Designing a minibinder against Plasmodium L-dopachrome isomerase

This site on Plasmodium L-dopachrome isomerase posed a problem of mixed chemistry. Formed largely from loops, it set aromatic rings and a proline beside charged side chains and exposed backbone. A binder had to cover the nonpolar surface without stripping water from polar groups and leaving them unpaired.

Target sequence: MPCCEVITNVNLPDDNVQSTLSQIENAISDVMGKPLGYIMSNYDYQKNLRFGGSNEAYCFVRITSIGGINRSNNSALADQITKLLVSNLNVKSRRIYVEFRDCSAQNFAFSGSLFG

Starting binder, a helical protein of 70 residues: SDAAVRDLVNEYMLIRDVKGLAAARAFLARRSKEFTYEAIERMIKIEKAKQHKRVRPLYDEFLRVLREVS

Backbone model:
């Protein structure tokens, strides 16, 4: 159950947002080996976002998943997602941070019930 | 509806991932009674076509499980 949130002060046209999210979902599916049908992504545009005392282009990415969070996958996703955001958002790689959260099944609910 | 069948297909795959094949099989045996075999089979193939090559074998396994529980 991967969920990816992209928080950024870079405003993109809606079609470019959708394309970027689709590319991120594909990267997650390829690296984790998880079907697209239960991958979620969101682009959270926050015009006032700051990092290092600056409002220059910045991205914070959070990936939460039940399984698929480990050193090897995290390294591959960090690399692929950073390259996608540099290319699509024109954000410098040194202003992109990626957080990975491994979630246990008991901390995820679906249709009113826990997985674990 | 196609949406309800797609939900079943995606739920199966999620249960398989989190709880394993035995749990997904039991889920399918229970839920497959809500739809025709043909409707479920068609939707599995539609969803498979959307996937990267690495993931597609999971849908071939799904088709085999569907035949077994039907």
């Amino acid at each position: 159950m991967p969920c990816c949130e992209v928080i950024t002060n870079v405003n993109l046209p809606d079609d470019n947002v959708q394309s970027t999210l689709s590319q991120i979902e594909n990267a997650i599916s390829d690296v984790m080996g998880k079907p697209l049908g239960y991958i979620m992504s969101n682009y959270d545009y926050q015009k006032n976002l700051r990092f290092g005392g600056s409002n220059e282009a910045y991205c914070f990415v959070r990936i939460t998943s039940i399984g698929g969070i480990n050193r090897s996958n995290n390294s591959a996703l960090a690399d692929q997602i950073t390259k996608l955001l540099v290319s699509n958002l024109n954000v410098k790689s040194r202003r992109i941070y990626v957080e990975f959260r491994d979630c246990s099944a008991q901390n995820f609910a679906f249709s009113g019930s826990l997985f674990g | 509806s196609d949406a309800a069948v797609r939900d079943l297909v995606n739920e199966y795959m999620l249960i398989r991932d989190v709880k394993g094949l035995a749990a997904a099989r039991a889920f399918l045996a229970r839920r497959s009674k809500e739809f025709t075999y043909e409707a479920i089979e068609r939707m599995i193939k539609i969803e498979k076509a959307k996937q990267h090559k690495r993931v597609r074998p999971l849908y071939d396994e799904f088709l085999r499980v569907l035949r077994e529980v039907s």

The binder met the site with helix 1, helix 4 and the loop preceding helix 4. Each variant was built on the best design so far, called the current lead, and compared with it. All structures and binding effects were computed estimates, untested by experiment.

1. The first variant changed alanine 39 to serine and histidine 52 to arginine. Ala39, in helix 3, had no lasting target contact, while His52, in the loop, rested against the target's Asp30. The variant was predicted to perform far better than the starting design and became the current lead. Arg52 formed a salt bridge with target Asp30 and reached target Asn26, while Ser39 stayed off the interface. Elsewhere, the binder's Leu14 gained target Phe110, and its Asn10 lost a hydrogen bond to the target backbone. The new charge pair was the likeliest explanation, although neither mutation was tried alone.

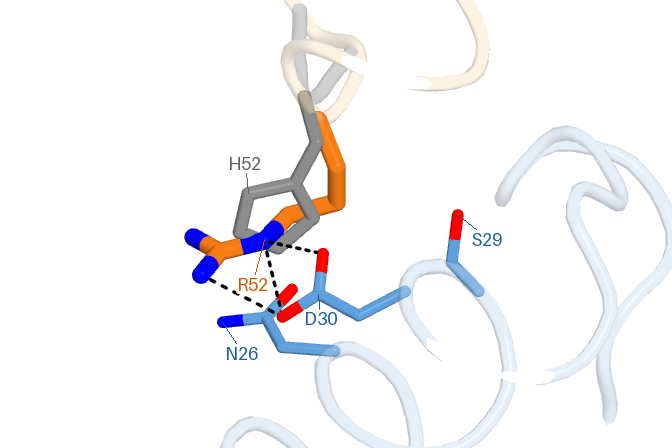
Histidine 52 to arginine near target Asn26, Ser29 and Asp30, with the old side chain gray, the new one orange and target residues blue. Each close-up shows one of several predicted models, with close polar atoms joined by dashes; the text goes by what most predictions agree on, which may be fewer bonds.

2. Mutating valine 18 to tyrosine altered a helix 1 residue that touched the target's Ile66 and Phe115. The predicted binding outlook was negative, and valine stayed. Tyr18 kept both contacts, added target Tyr38 and hydrogen-bonded to the backbone of target Met1. These gains did not explain the result, though accommodating a large ring may have carried a cost.

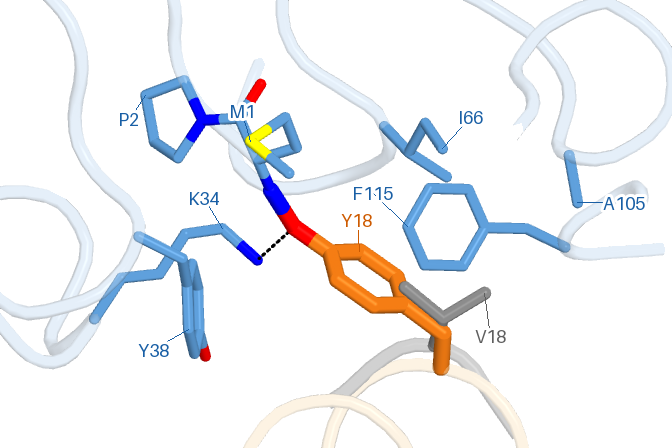
Valine 18 to tyrosine among target Met1, Tyr38, Ile66 and Phe115.

3. This variant combined leucine 14 to valine with valine 55 to leucine. Leu14, in helix 1, contacted target Met1, Tyr38, Phe110 and Phe115; Val55, in helix 4, lay along target Gly33, Lys34 and Pro35. Modelled affinity was far lower than the current lead's, and both mutations were dropped. Val14 retained only target Tyr38 and Phe115, and Leu55 only target Gly33. The swap preserved composition but apparently spoiled the fit, at either position or both.

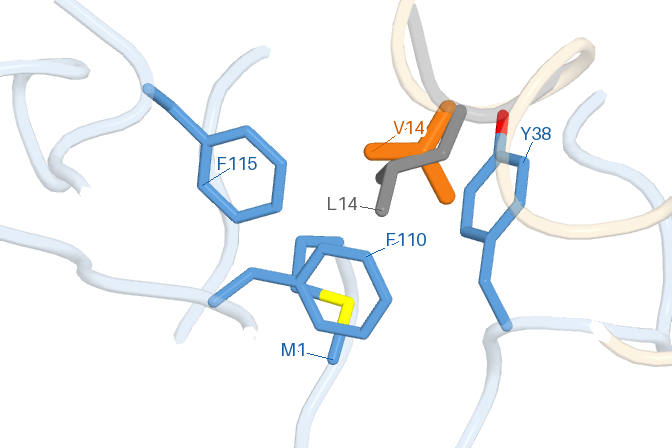
Leucine 14 to valine beside target Met1, Tyr38, Phe110 and Phe115.

4. Aspartate 17 to glutamate was paired with valine 18 to tryptophan, both in helix 1. Asp17 made a salt bridge to target Lys34 and a hydrogen bond to target Tyr38, while Val18 touched target Ile66 and Phe115. The variant was predicted to perform far worse than the current lead and was set aside. Glu17 preserved both polar interactions, but Trp18 lost target Ile66. Either the bulky indole or the longer, more flexible acid could have been responsible.

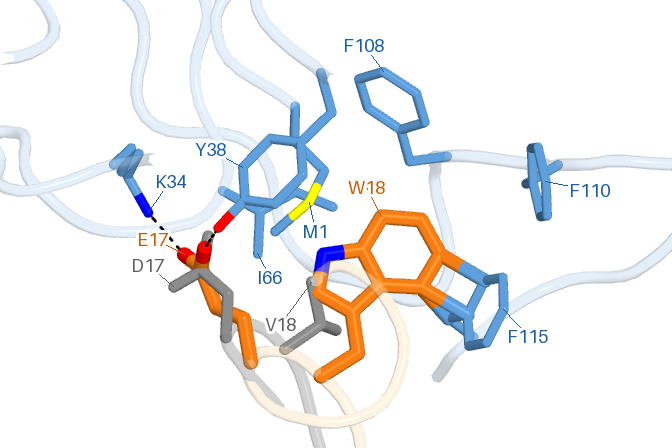
Aspartate 17 to glutamate and valine 18 to tryptophan near target Lys34, Tyr38, Ile66 and Phe115.

5. Next came lysine 19 to alanine and tyrosine 59 to leucine. Lys19, in helix 1, leaned on target Phe115, and Tyr59, in helix 4, on target Pro35. The computed binding outlook was strongly negative, so neither was kept. Neither replacement held a steady target contact, and the binder's Asp17 lost its hydrogen bond to target Tyr38. Aromatic rings often stack well against proline, so removing Tyr59 plausibly contributed, but its effect was not isolated.

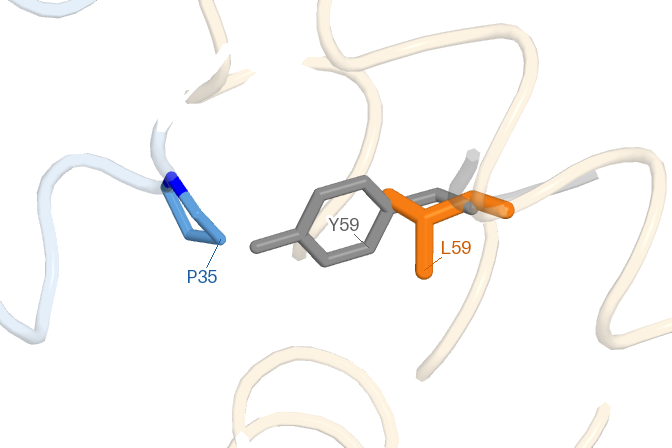
Tyrosine 59 to leucine beside target Pro35.

6. Changing asparagine 10 to serine shortened a helix 1 side chain that sat against target Gly37. Predicted affinity fell below that of the current lead, which stood. Ser10 only grazed target Tyr38. Glycine leaves its backbone open to close approach, and serine was probably too short to take advantage of it.

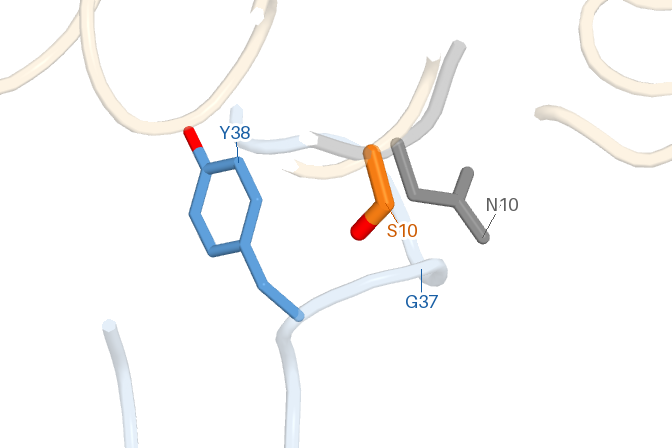
Asparagine 10 to serine near target Gly37 and Tyr38.

7. The mutation of leucine 14 to methionine replaced the residue nestled among target Met1, Tyr38, Phe110 and Phe115. Against the target, this variant was predicted to perform better, and it became the current lead, carrying Ser39 and Arg52 with it. Met14 touched the same partners, so the contacts alone did not explain the gain. Its unbranched, flexible chain may have fitted them more closely, and its polarizable sulfur would generally suit aromatic neighbours.

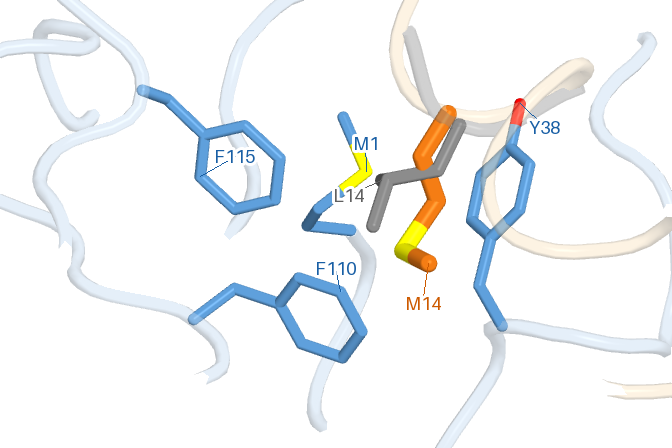
Leucine 14 to methionine among target Met1, Tyr38, Phe110 and Phe115.

8. Valine 18 to isoleucine was tried with tyrosine 37 to leucine. Val18 now touched target Met1, Ile66 and Phe115, whereas the binder's Tyr37, in helix 3, had no persistent target contact. The predicted binding outlook was about neutral, and the current lead was retained. Ile18 kept target Ile66 and Phe115 but lost Met1, and Leu37 remained off the interface. An extra carbon at position 18 seemed tolerable, unless the two mutations had offset each other.

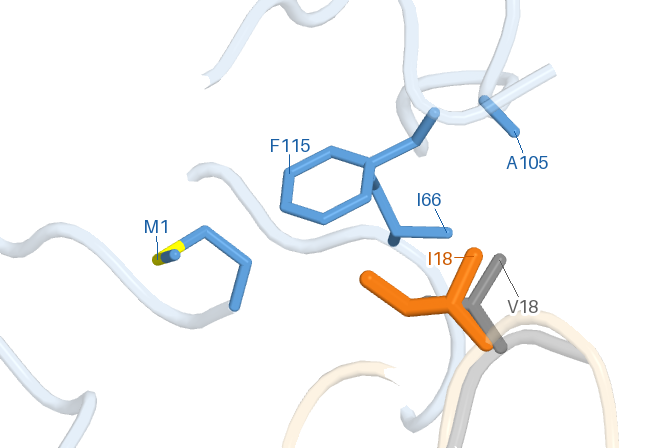
Valine 18 to isoleucine near target Met1, Ile66, Ala105 and Phe115.

9. Another variant joined valine 18 to isoleucine with glutamine 51 to valine. Val18 contacted target Met1, Ile66 and Phe115; Gln51, in the loop, lay against target Pro35 and hydrogen-bonded to the backbone of target Leu36. Affinity appeared far lower in the model, and the pair was discarded. Ile18 again lost target Met1, while Val51 touched target Leu36 without the hydrogen bond or the proline contact. Because Ile18 had seemed tolerable in variant 8, suspicion fell on Val51.

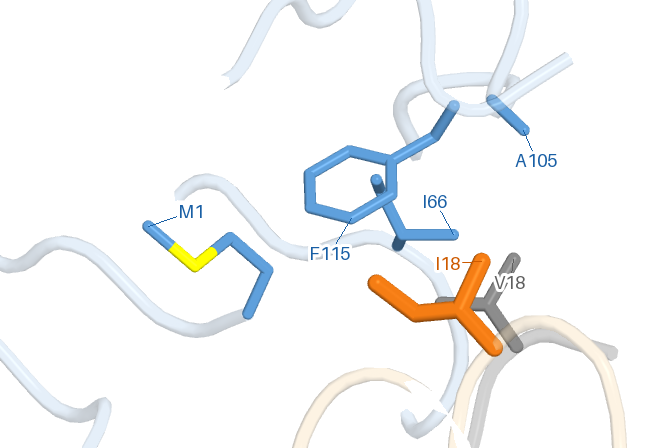
Valine 18 to isoleucine, one of this variant's mutations, with target Met1, Ile66, Ala105 and Phe115.

10. Asparagine 10 to aspartate accompanied arginine 54 to glutamine. Asn10 touched target Gly37, while Arg54, in helix 4, contacted target Gly33 and hydrogen-bonded to the backbone of target Asp30 and Val31. The variant was predicted to perform worse than the current lead and was not adopted. Asp10 kept its contact, but Gln54 held only the bond to target Asp30. Arginine's broad guanidinium group can span neighbouring carbonyls, which may have mattered, though the new charge at position 10 could also have hurt.

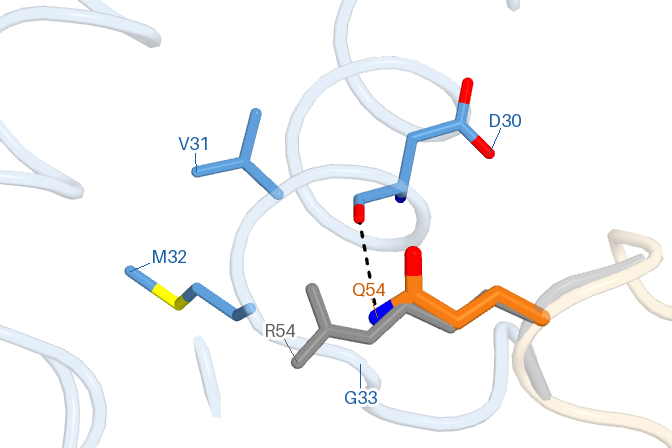
Arginine 54 to glutamine beside target Asp30, Val31, Met32 and Gly33.

11. Glutamine 51 to valine was then made alone, at the residue that touched target Pro35 and bonded to the backbone of target Leu36. The modelled binding outlook was strongly negative, and glutamine stayed. Val51 again merely touched target Leu36, and the binder's Arg52 lost target Asn26. This mutation was thus enough for a large predicted loss, probably because valine's short hydrocarbon side chain could supply neither glutamine's reach nor its hydrogen bonding.

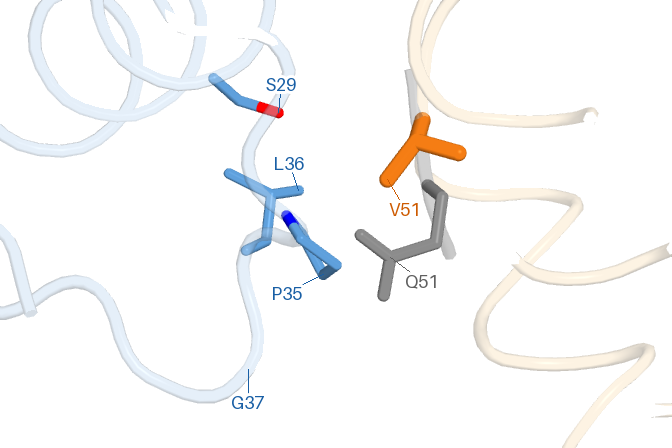
Glutamine 51 to valine near target Ser29, Pro35, Leu36 and Gly37.

12. Mutating leucine 58 to alanine trimmed a helix 4 residue that only brushed target Gly33. Expected affinity was lower than the current lead's, so leucine remained. Ala58 made no stable target contact, and the binder's Val18 lost target Ile66. That change on another helix suggested that Leu58 helped position the binding surface despite touching so little of the target.

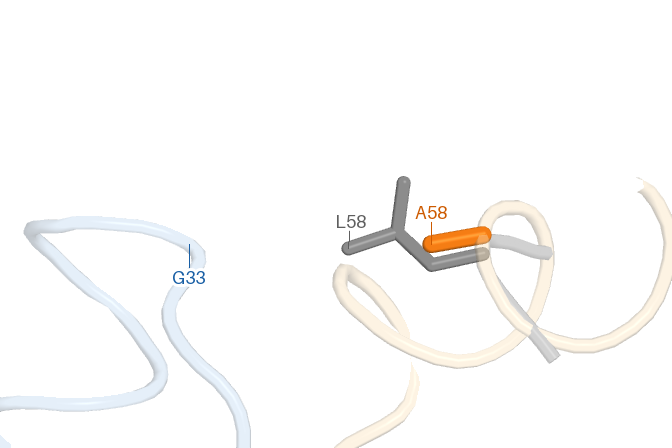
Leucine 58 to alanine near target Gly33.

13. Methionine 14 to tyrosine put a ring at the position contacting target Met1, Tyr38, Phe110 and Phe115. Against the target, the variant was predicted to perform far worse, and methionine was kept. Tyr14 retained the aromatic partners but lost target Met1, as Val14 had. A rigid ring with a polar tip probably fitted this space less well than a pliable nonpolar chain.

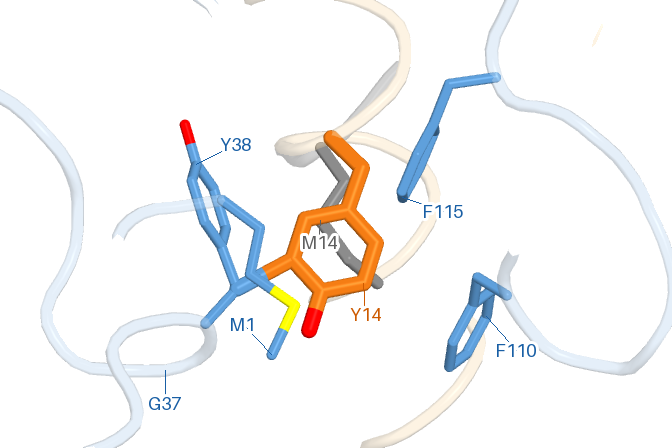
Methionine 14 to tyrosine among target Met1, Tyr38, Phe110 and Phe115.

14. Aspartate 17 to isoleucine replaced the acid that touched target Met1, paired with target Lys34 and hydrogen-bonded to target Tyr38. The predicted binding outlook was sharply negative, leaving the current lead in place. Ile17 lay against target Met1 and Pro35 with neither polar interaction, and the binder's Met13 and Tyr59 both lost that proline. Nonpolar contact apparently could not substitute for a carboxylate serving both an amine and a hydroxyl.

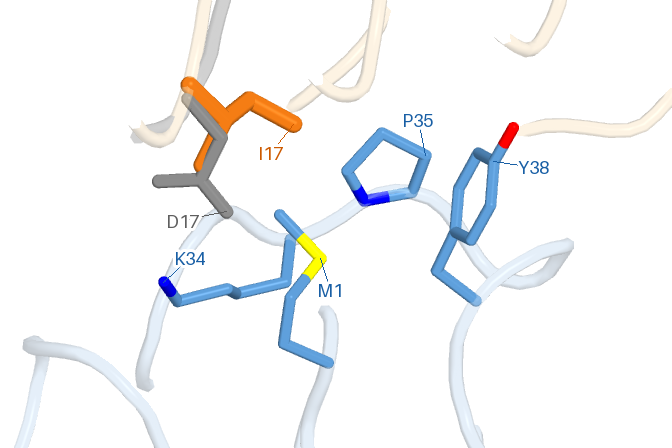
Aspartate 17 to isoleucine beside target Met1, Lys34, Pro35 and Tyr38.

15. Valine 55 to threonine exchanged a methyl for a hydroxyl on the residue lying along target Gly33, Lys34 and Pro35. Predicted affinity was about the same, and the current lead kept valine. Thr55 preserved all these contacts, and the binder's Leu58 gained target Pro35. Since threonine closely matches valine in size and branching, shape seemed to matter more here than strict hydrophobicity.

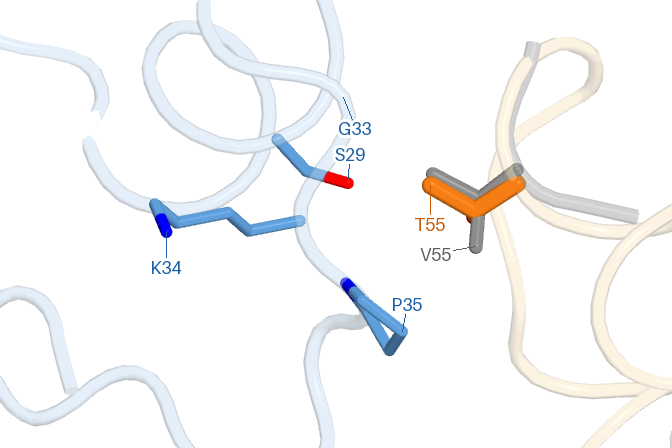
Valine 55 to threonine near target Ser29, Gly33, Lys34 and Pro35.

16. Aspartate 17 to alanine was combined with arginine 54 to glutamine. Asp17 engaged target Met1, Lys34 and Tyr38, and Arg54 held target Gly33 and the backbone of Asp30 and Val31. The variant was predicted to perform far worse than the current lead and was dropped. Ala17 only skimmed target Met1 and Tyr38, while Gln54 contacted target Asp30 alone. Lost polar interactions at both positions probably contributed, in unknown proportions.

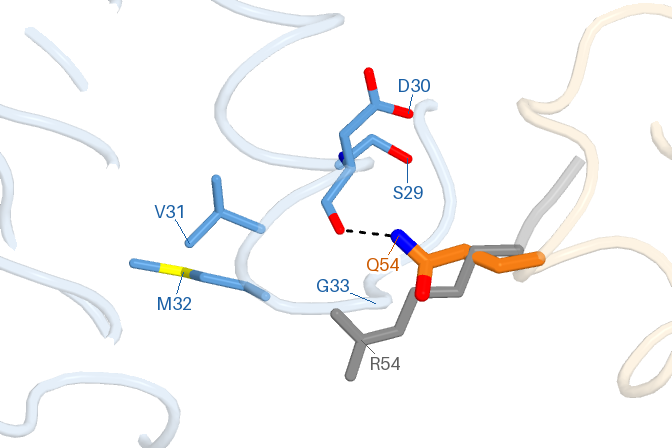
Arginine 54 to glutamine with target Ser29, Asp30, Val31, Met32 and Gly33.

17. Aspartate 17 to leucine placed a similarly branched hydrocarbon where the acid had bonded to target Lys34 and Tyr38. The computed binding outlook was strongly negative, and aspartate stayed. Like isoleucine, Leu17 touched target Met1 and Pro35 but made no salt bridge or hydrogen bond. Similar results from two differently branched side chains pointed to the missing carboxylate as the cause.

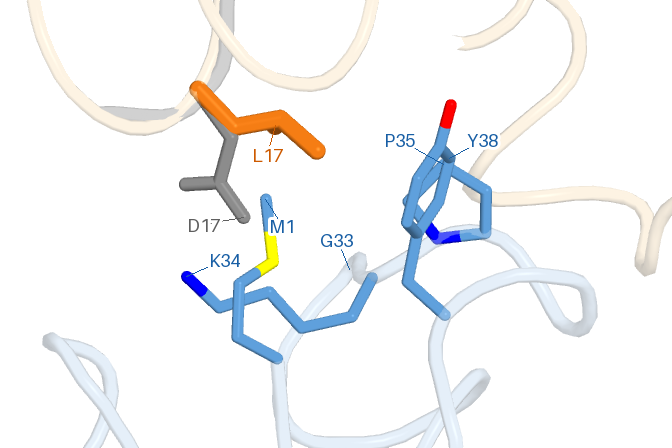
Aspartate 17 to leucine near target Met1, Lys34, Pro35 and Tyr38.

18. Valine 55 to phenylalanine enlarged the residue facing target Gly33, Lys34 and Pro35. Modelled affinity was far lower than the current lead's, and the mutation was not kept. Phe55 retained those partners, but the binder's Met13 lost target Pro35, Arg52 lost target Asn26, and Arg54 lost its bond to target Val31. The ring probably acted as a wedge, holding its own contacts while displacing others.

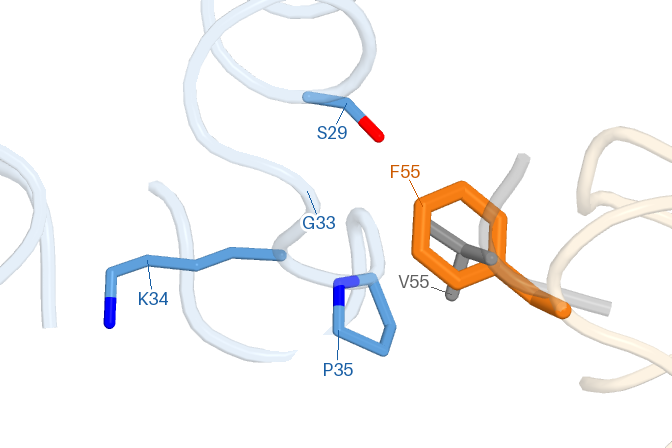
Valine 55 to phenylalanine beside target Ser29, Gly33, Lys34 and Pro35.

The best design overall was variant 7, which carried alanine 39 to serine, histidine 52 to arginine and leucine 14 to methionine. It was predicted to bind far better than the starting design, and its interface was modelled with confidence.

Final sequence: SDAAVRDLVNEYMMIRDVKGLAAARAFLARRSKEFTYESIERMIKIEKAKQRKRVRPLYDEFLRVLREVS

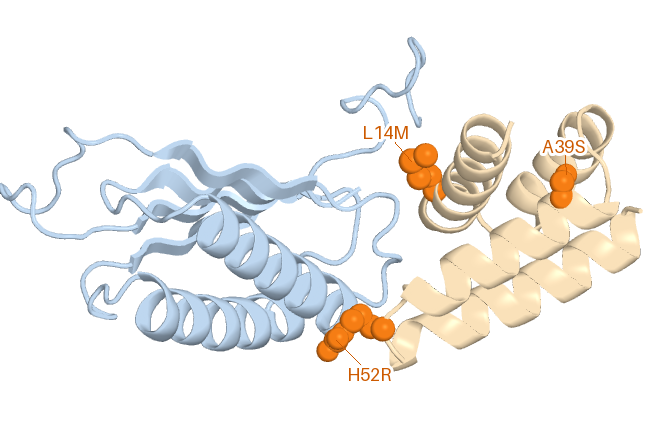
The final complex, with the target pale blue, the binder pale orange and side chains that differ from the start as orange spheres.

On the binder's helix 1, the predictions favored flexible, nonpolar methionine at position 14 against the target's aromatic cluster, aspartate at 17 to engage target Lys34 and Tyr38, and a compact aliphatic residue at 18. Asparagine was preferred to serine at 10. In the loop and helix 4, they favored long polar side chains: glutamine at 51 for the backbone of target Leu36 and, on evidence from paired mutations only, arginine at 52 for the charge of target Asp30 and at 54 for the nearby backbone. Position 55 suited a small branched residue, valine or threonine, which joined the binder's Met13 and Tyr59 around target Pro35, with Leu58 apparently in support.

The predictions argued against aromatic bulk at binder positions 14, 18 and 55, against hydrocarbons in place of the polar groups at 17 and 51, and against trimming position 58 simply because it made little contact with the target.